# Mutating a nanobody against an antibiotic biosynthesis monooxygenase

The target is an antibiotic biosynthesis monooxygenase from Lichenihabitantaceae.

Target sequence: MALFGIMALCATVSMAQAAEPVTVMTLIDAIPDQFVPQNEEKAQALLKQMNSDTQGEPGLVSFTILRETVHPNHFALLELWKSEGDFAKHLEAVHTRKFRNDLQPLIGSPYDTIVTTAMQ

Starting nanobody, numbered sequentially rather than by an antibody scheme: QVQLQESGGGLVQAGGSLRLSCAASGRTSGIKAVGWFRQAPGKEREFVAAVLWRSGITYYADSVKGRFTISRDNAKNTVFLQMNSLKPEDTAVYYCAGYLLDSSPSPKRDITYWGKGTQVTVSS

Predicted complex (target, then binder):
Amino acid sequence: MALFGIMALCATVSMAQAAEPVTVMTLIDAIPDQFVPQNEEKAQALLKQMNSDTQGEPGLVSFTILRETVHPNHFALLELWKSEGDFAKHLEAVHTRKFRNDLQPLIGSPYDTIVTTAMQ
Amino acid sequence: QVQLQESGGGLVQAGGSLRLSCAASGRTSGIKAVGWFRQAPGKEREFVAAVLWRSGITYYADSVKGRFTISRDNAKNTVFLQMNSLKPEDTAVYYCAGYLLDSSPSPKRDITYWGKGTQVTVSS
């Protein structure tokens, strides 16, 4: 009785760890409109398209586009995924690769993507 | 600090050509874009052309597309503006500007450095 319960508890813990949610932050610093006319508008449109294209993907919980208050040409994507595996599949999607390519003419340096888990 | 020095301005007949140079010196490793701007008497400074430093992608104002070419000498931190088919309307002081993103630990700073300008005069 107790021996079987211990085995079941160990298996349950293992499976729970494999499905841990992730929060993903991507920091995007677009070239300001001064140097690339209408670039901030283009960047916003591209980010909104990325959000729209990502809706309905397995494991997506939320997708939020953020804009820095002091530097309006700086953006962030804040994404919540049910698992790192779901995010990994998202990275392989055709629309995700297109987004990365379309972003390059709008930025001066590579963007940063940070995959995190919640701390209690 | 970054210093920008323009050269190549002068007087030219309509239909002629000029080549402007912008030499960047100092702490240039943070440059993200370099652009040319111009200001005619009584007008606001306007965008002419820009080149993104890493990708080499270029942008032009509609008024200069097909006539002006921006380029970069990778070895010398120098940006050029080739101006062909010049018109009297192109008469202005031309400024070189560099956009830098200082990504030091915190906070990030968007910094623009300006050259002193070079006069271009196109006579009819």

All structures and binding changes described here are computed predictions, not laboratory observations.

## CDR1, CDR2 and the hydrophobic center

Round 1. Binder Y59, in CDR2, rests against target V36 and hydrogen-bonds to the backbone of target P105. What does Y59->I do?

Prediction: Predicted affinity falls sharply, and the starting design remains the reference. The nanobody can no longer be placed reliably on the target. Isoleucine is shorter and has no hydroxyl, so it probably cannot replace tyrosine's combination of packing and hydrogen bonding.

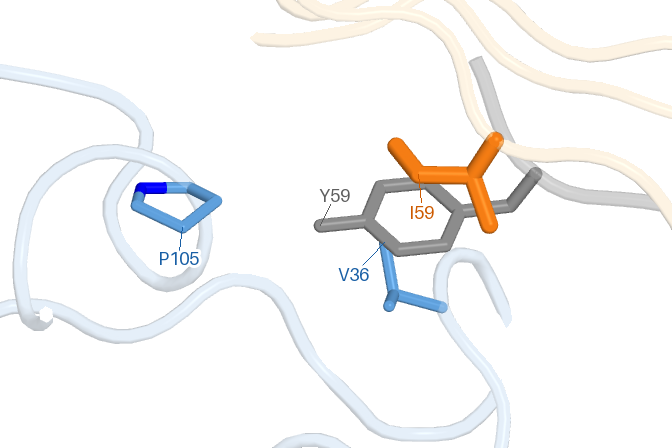
Y59->I beside target V36 and P105, with the old side chain gray, the new one orange and target residues blue. Throughout, dashed lines are the polar contacts of just the one model drawn; the discussion ignores those that don't recur across predictions.

Round 2. Binder K32, in CDR1, lies against target G108. How does K32->L fare?

Prediction: The mutation is predicted to improve binding and enters the reference. L32 keeps the G108 contact, while binder A33 loses touch with target I31. Glycine offers lysine no charged partner, so a nonpolar side chain may cover this spot at a lower cost in shed water.

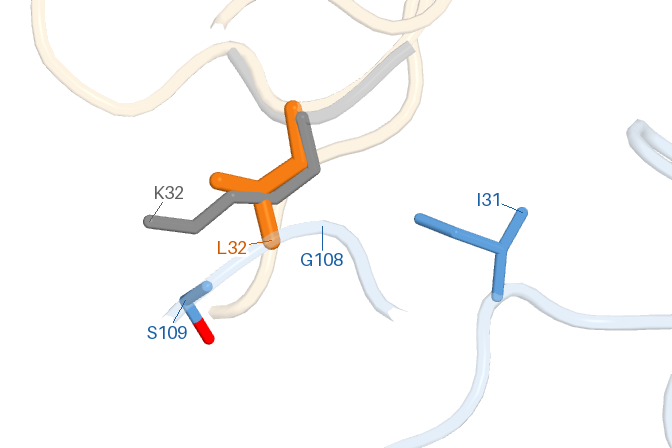
K32->L with target I31, G108 and S109.

Round 3. Binder A33, in CDR1, touches target F35, and binder Y99, in CDR3, meets target I31, P32 and F35. What follows from A33->R with Y99->R?

Prediction: The pair scores far below the reference and is dropped. No dependable bound structure emerges. Burying long, charged side chains against a hydrophobic patch is a likely cause, though neither mutation is tested alone.

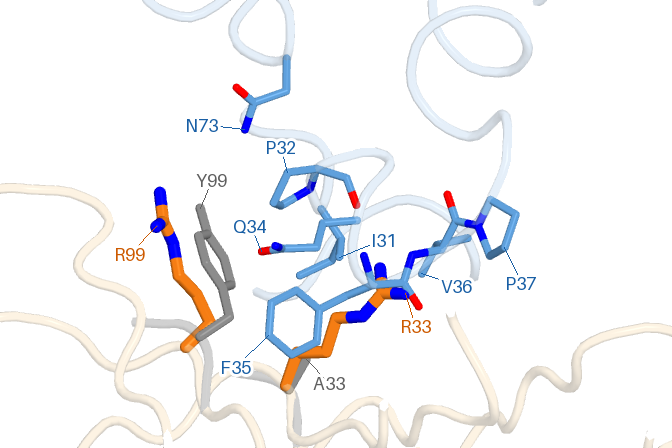
Y99->R and A33->R laid onto the earlier design's pose, near target I31, P32, F35 and their neighbors.

Round 4. Binder I57, in CDR2, contacts target P105, while binder Y99 still covers target I31, P32 and F35. What about I57->F with Y99->L?

Prediction: Predicted affinity rises, and both mutations are carried forward. F57 reaches target Q104 as well as P105, and L99 keeps tyrosine's partners. Binder R109 now meets target H71, and binder T112 hydrogen-bonds to target Q34. Packing is lost between binder L101 and target D29 and H74, and between binder D110 and target H74. A broader ring at 57 and a snug aliphatic fit at 99 may each help, but their shares cannot be separated.

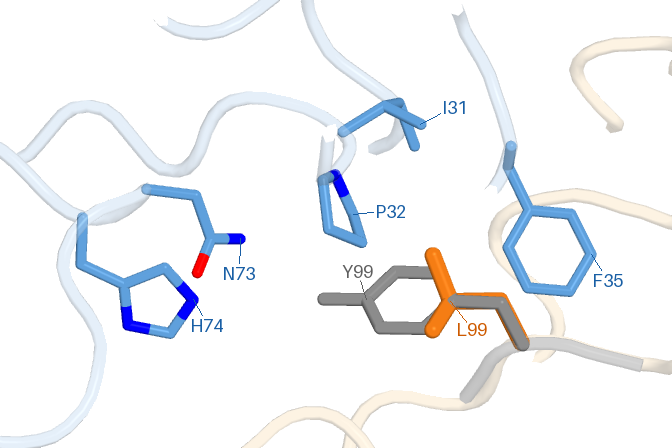
Y99->L with target I31, P32, F35, N73 and H74.

Round 5. Binder L52, in CDR2, bridges target I31 and P105, and binder L99 touches target I31, P32 and F35. How does L52->F with L99->H compare?

Prediction: This combination is expected to reduce affinity greatly, so the reference stands. F52 adds target V36, L106 and I107, while H99 loses I31. Binder L101 regains target D29, but binder A50 and R109 part from target F35 and H71, respectively. The polar histidine may suit the patch poorly, or the larger ring may crowd it despite the added contacts.

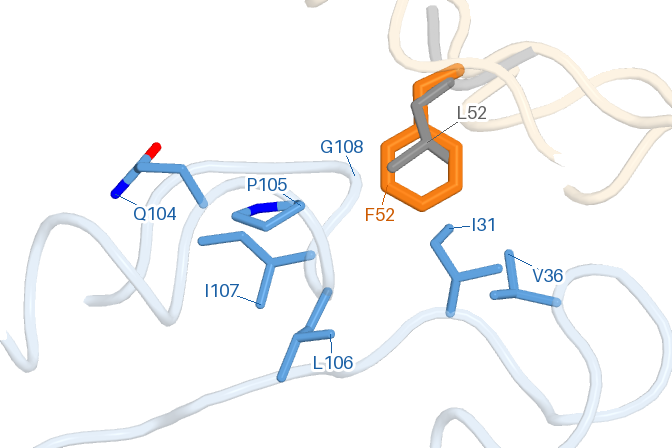
L52->F with target I31, V36 and Q104 through G108.

## Around target F35 and the flanking P105–P110 stretch

Round 6. In CDR3, binder G98 only grazes target F35, while binder L99 sits against target I31, P32 and F35. What comes of G98->L with L99->V?

Prediction: The pair is predicted to impair binding severely and is set aside. Its position on the target is uncertain. Leucine may not fit where glycine does, and valine may be too short to fill position 99.

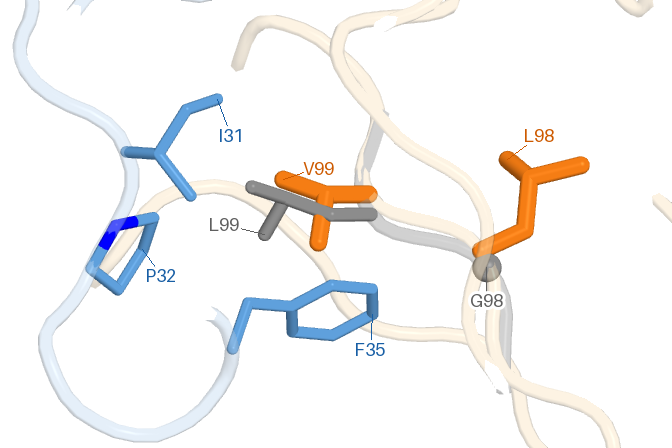
L99->V and G98->L with target I31, P32 and F35.

Round 7. Binder G35, in CDR1, brushes target F35, and binder F57 leans on target Q104 and P105. What happens with G35->L and F57->L?

Prediction: The variant scores far below the reference, and neither mutation is kept. There is no trustworthy complex to inspect. Added bulk at 35 or loss of the ring at 57 could be responsible.

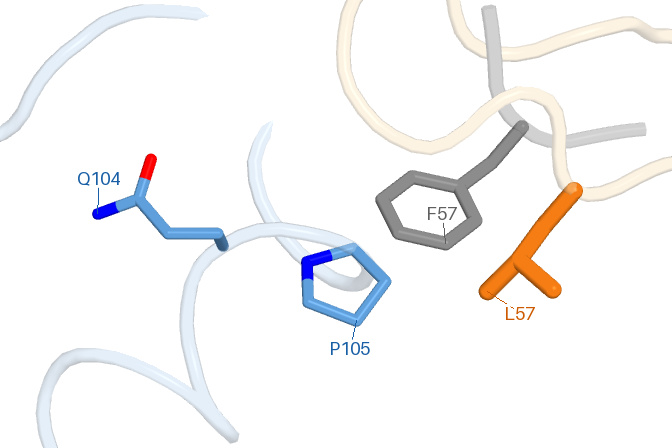
F57->L with target Q104 and P105.

Round 8. Binder T112, in CDR3, hydrogen-bonds to target Q34 and touches target F35. What is the effect of T112->S?

Prediction: Predicted affinity is essentially unchanged, and the reference retains threonine. S112 still touches F35 but loses the hydrogen bond, and binder A50 comes away from target F35. This suggests that neither lost contact contributes much.

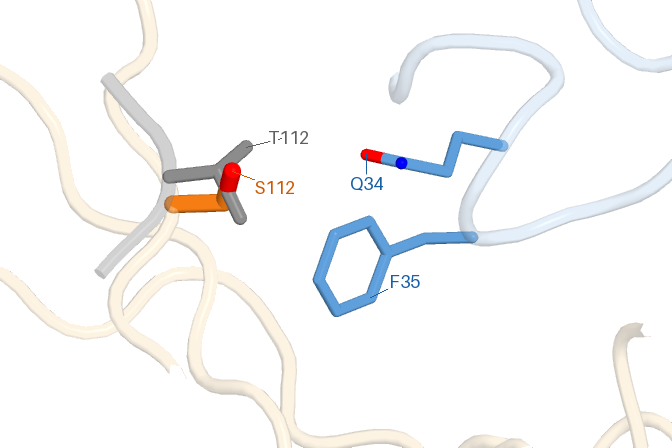
T112->S with target Q34 and F35.

Round 9. In CDR2, binder R54 lies along target P110, and binder F57 covers target Q104 and P105. Where does R54->K with F57->T lead?

Prediction: Predicted affinity falls steeply, and the pair is discarded. The binding arrangement cannot be resolved with confidence. Lysine preserves the positive charge, so the loss more likely reflects shape: arginine's flat end or phenylalanine's ring may be needed against the target's prolines.

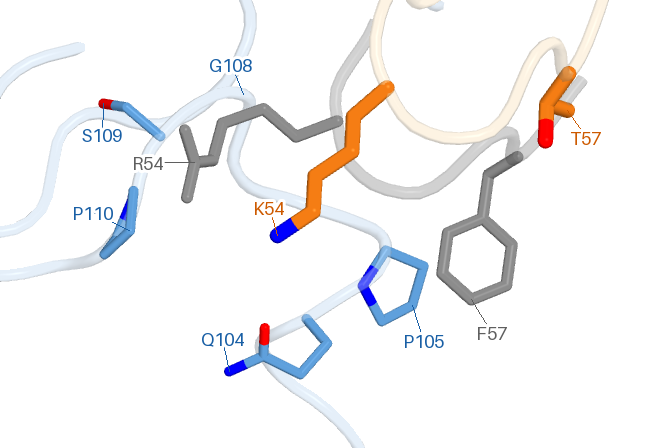
R54->K and F57->T with target Q104, P105, G108, S109 and P110.

Round 10. Binder G35 makes only a glancing contact with target F35. What does G35->L do alone?

Prediction: It is predicted to weaken binding drastically, so glycine stays. Again no reliable placement is found, probably because leucine takes space that target F35 needs. This mutation is enough to account for round 7, leaving the effect of F57->L unknown.

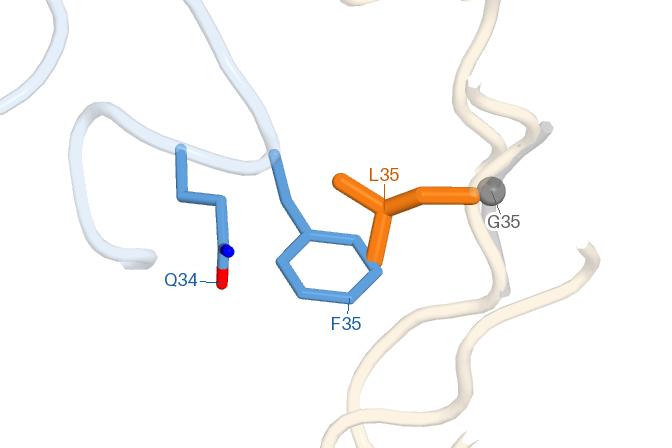
G35->L laid onto the earlier design's pose, beside target Q34 and F35.

Round 11. Binder L32 touches target G108, and binder R54 touches target P110. How do L32->F and R54->H fare together?

Prediction: They score far below the reference and are not adopted. F32 extends to target S109 while keeping G108, but H54 leaves P110 and only skims G108. Losing the proline contact plausibly outweighs any gain, although the bulk of F32 could also cost something.

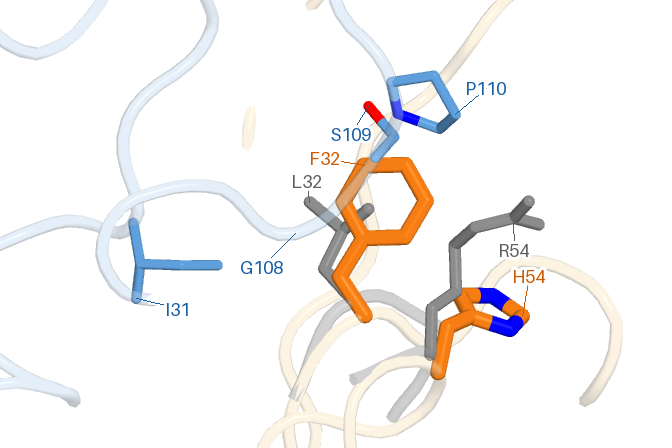
L32->F and R54->H with target I31, G108, S109 and P110.

Round 12. In CDR2, binder S55 just reaches target Q104, while binder F57 rests on target Q104 and P105. What results from S55->D with F57->T?

Prediction: The pair is expected to reduce affinity substantially, and the reference holds. Neither new residue keeps a consistent target contact, and the nanobody shifts. Binder F47 leaves target P37, binder Y59 loses its hydrogen bond to target P105, and binder K108 loses its salt bridge to target D29. Binder L52, R54 and R109 gain contacts with target V36, the I107 backbone and D29, respectively, apparently without compensating. Both pairs containing F57->T fare poorly, which hints that a large hydrophobe here steadies CDR2.

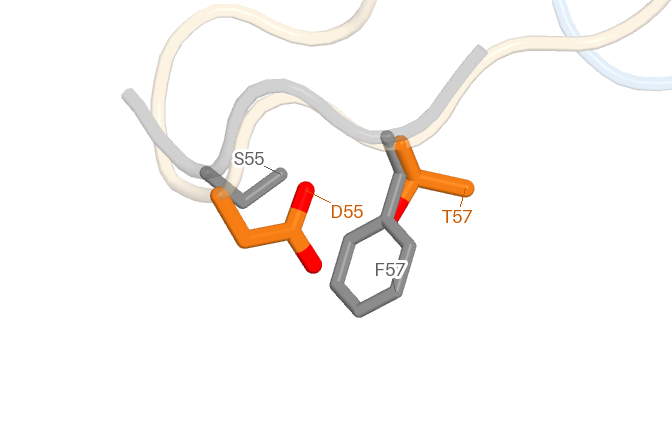
F57->T and S55->D, with the old binder laid onto the new pose and no target residue close enough to draw.

## CDR3 and the pocket it shares with CDR1

Round 13. In CDR3, binder P105 has no lasting target contact, and binder D110 hydrogen-bonds to target N73 and H74. What do P105->S and D110->E bring?

Prediction: Together they are predicted to strengthen binding, and the variant becomes the reference. S105 also lacks a consistent partner. E110 keeps the hydrogen bonds and packs against H74, despite lying near the like-charged target D29. Binder P107 gains target E68 and H71, while binder F37 and T112 lose target Q34, and binder F47 loses target F35. Glutamate's longer reach, a loop freed from proline, or both may seat CDR3 better.

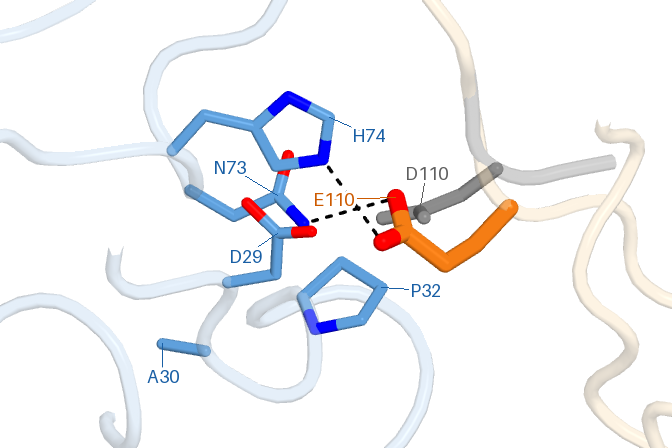
D110->E with target D29, A30, P32, N73 and H74.

Round 14. Binder G35 lightly contacts target F35, and binder R54 rests against target P110. What about G35->K with R54->N?

Prediction: Predicted affinity falls a long way, so neither is retained. The complex is too uncertain to read. Lysine probably crowds F35, as leucine seems to, and asparagine may fall short of P110.

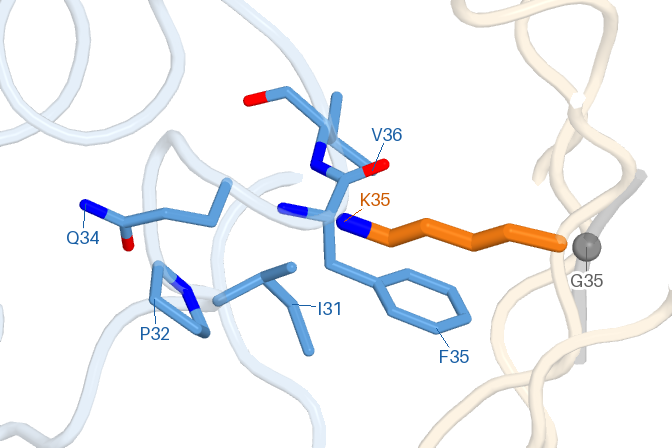
G35->K laid onto the earlier design's pose, with target I31, P32, Q34, F35 and V36.

Round 15. Binder A33 and T112 both border target F35. How does A33->F with T112->F turn out?

Prediction: The pair is predicted to impair binding heavily, leaving the reference unchanged. No convincing bound arrangement appears. Either new ring may fill the room that target F35 occupies.

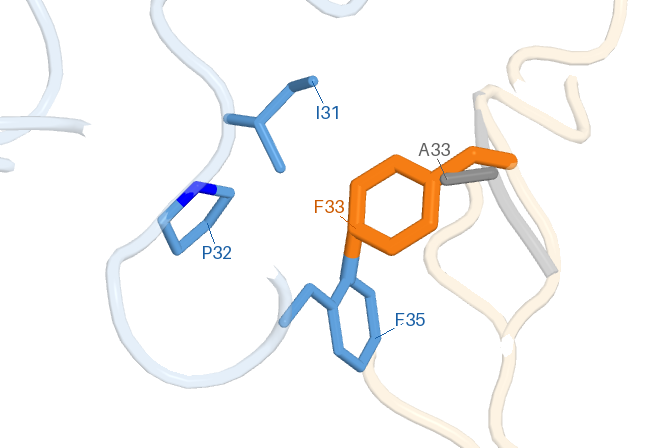
A33->F with target I31, P32 and F35.

## The whole interface

The best design is that of round 13, carrying K32->L, I57->F, Y99->L, P105->S and D110->E. Its predicted affinity is far above the starting design's, and its interface is modelled with confidence.

Final sequence: QVQLQESGGGLVQAGGSLRLSCAASGRTSGILAVGWFRQAPGKEREFVAAVLWRSGFTYYADSVKGRFTISRDNAKNTVFLQMNSLKPEDTAVYYCAGLLLDSSSSPKREITYWGKGTQVTVSS

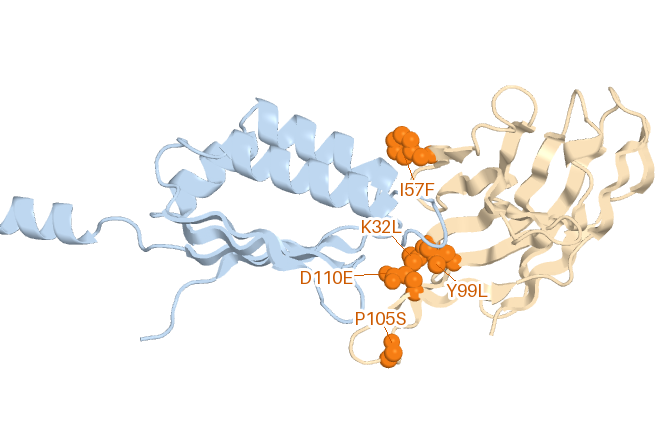
The final complex, with the target pale blue, the binder pale orange and side chains that differ from the start as orange spheres.

What does this target want from a binder?

The predictions favor an open hydrophobic pocket for target F35, lined by binder A33, F37, A97 and L99, with leucine also covering target I31 and P32. On the binder, they favor glycine at 35, probably glycine at 98, and threonine or serine at 112.

Along the target's Q104–P110 stretch, they favor binder leucine at 32 and a hydrogen-bonding tyrosine at 59. Paired mutations give less direct support to binder L52, R54 and F57. In CDR3, the favored arrangement has binder K108 paired with target D29, and binder E110 hydrogen-bonded to target N73 and H74.

The changes to avoid, as far as the predictions show, are bulk or charge in the pocket for target F35 and shorter side chains against target P105 and P110.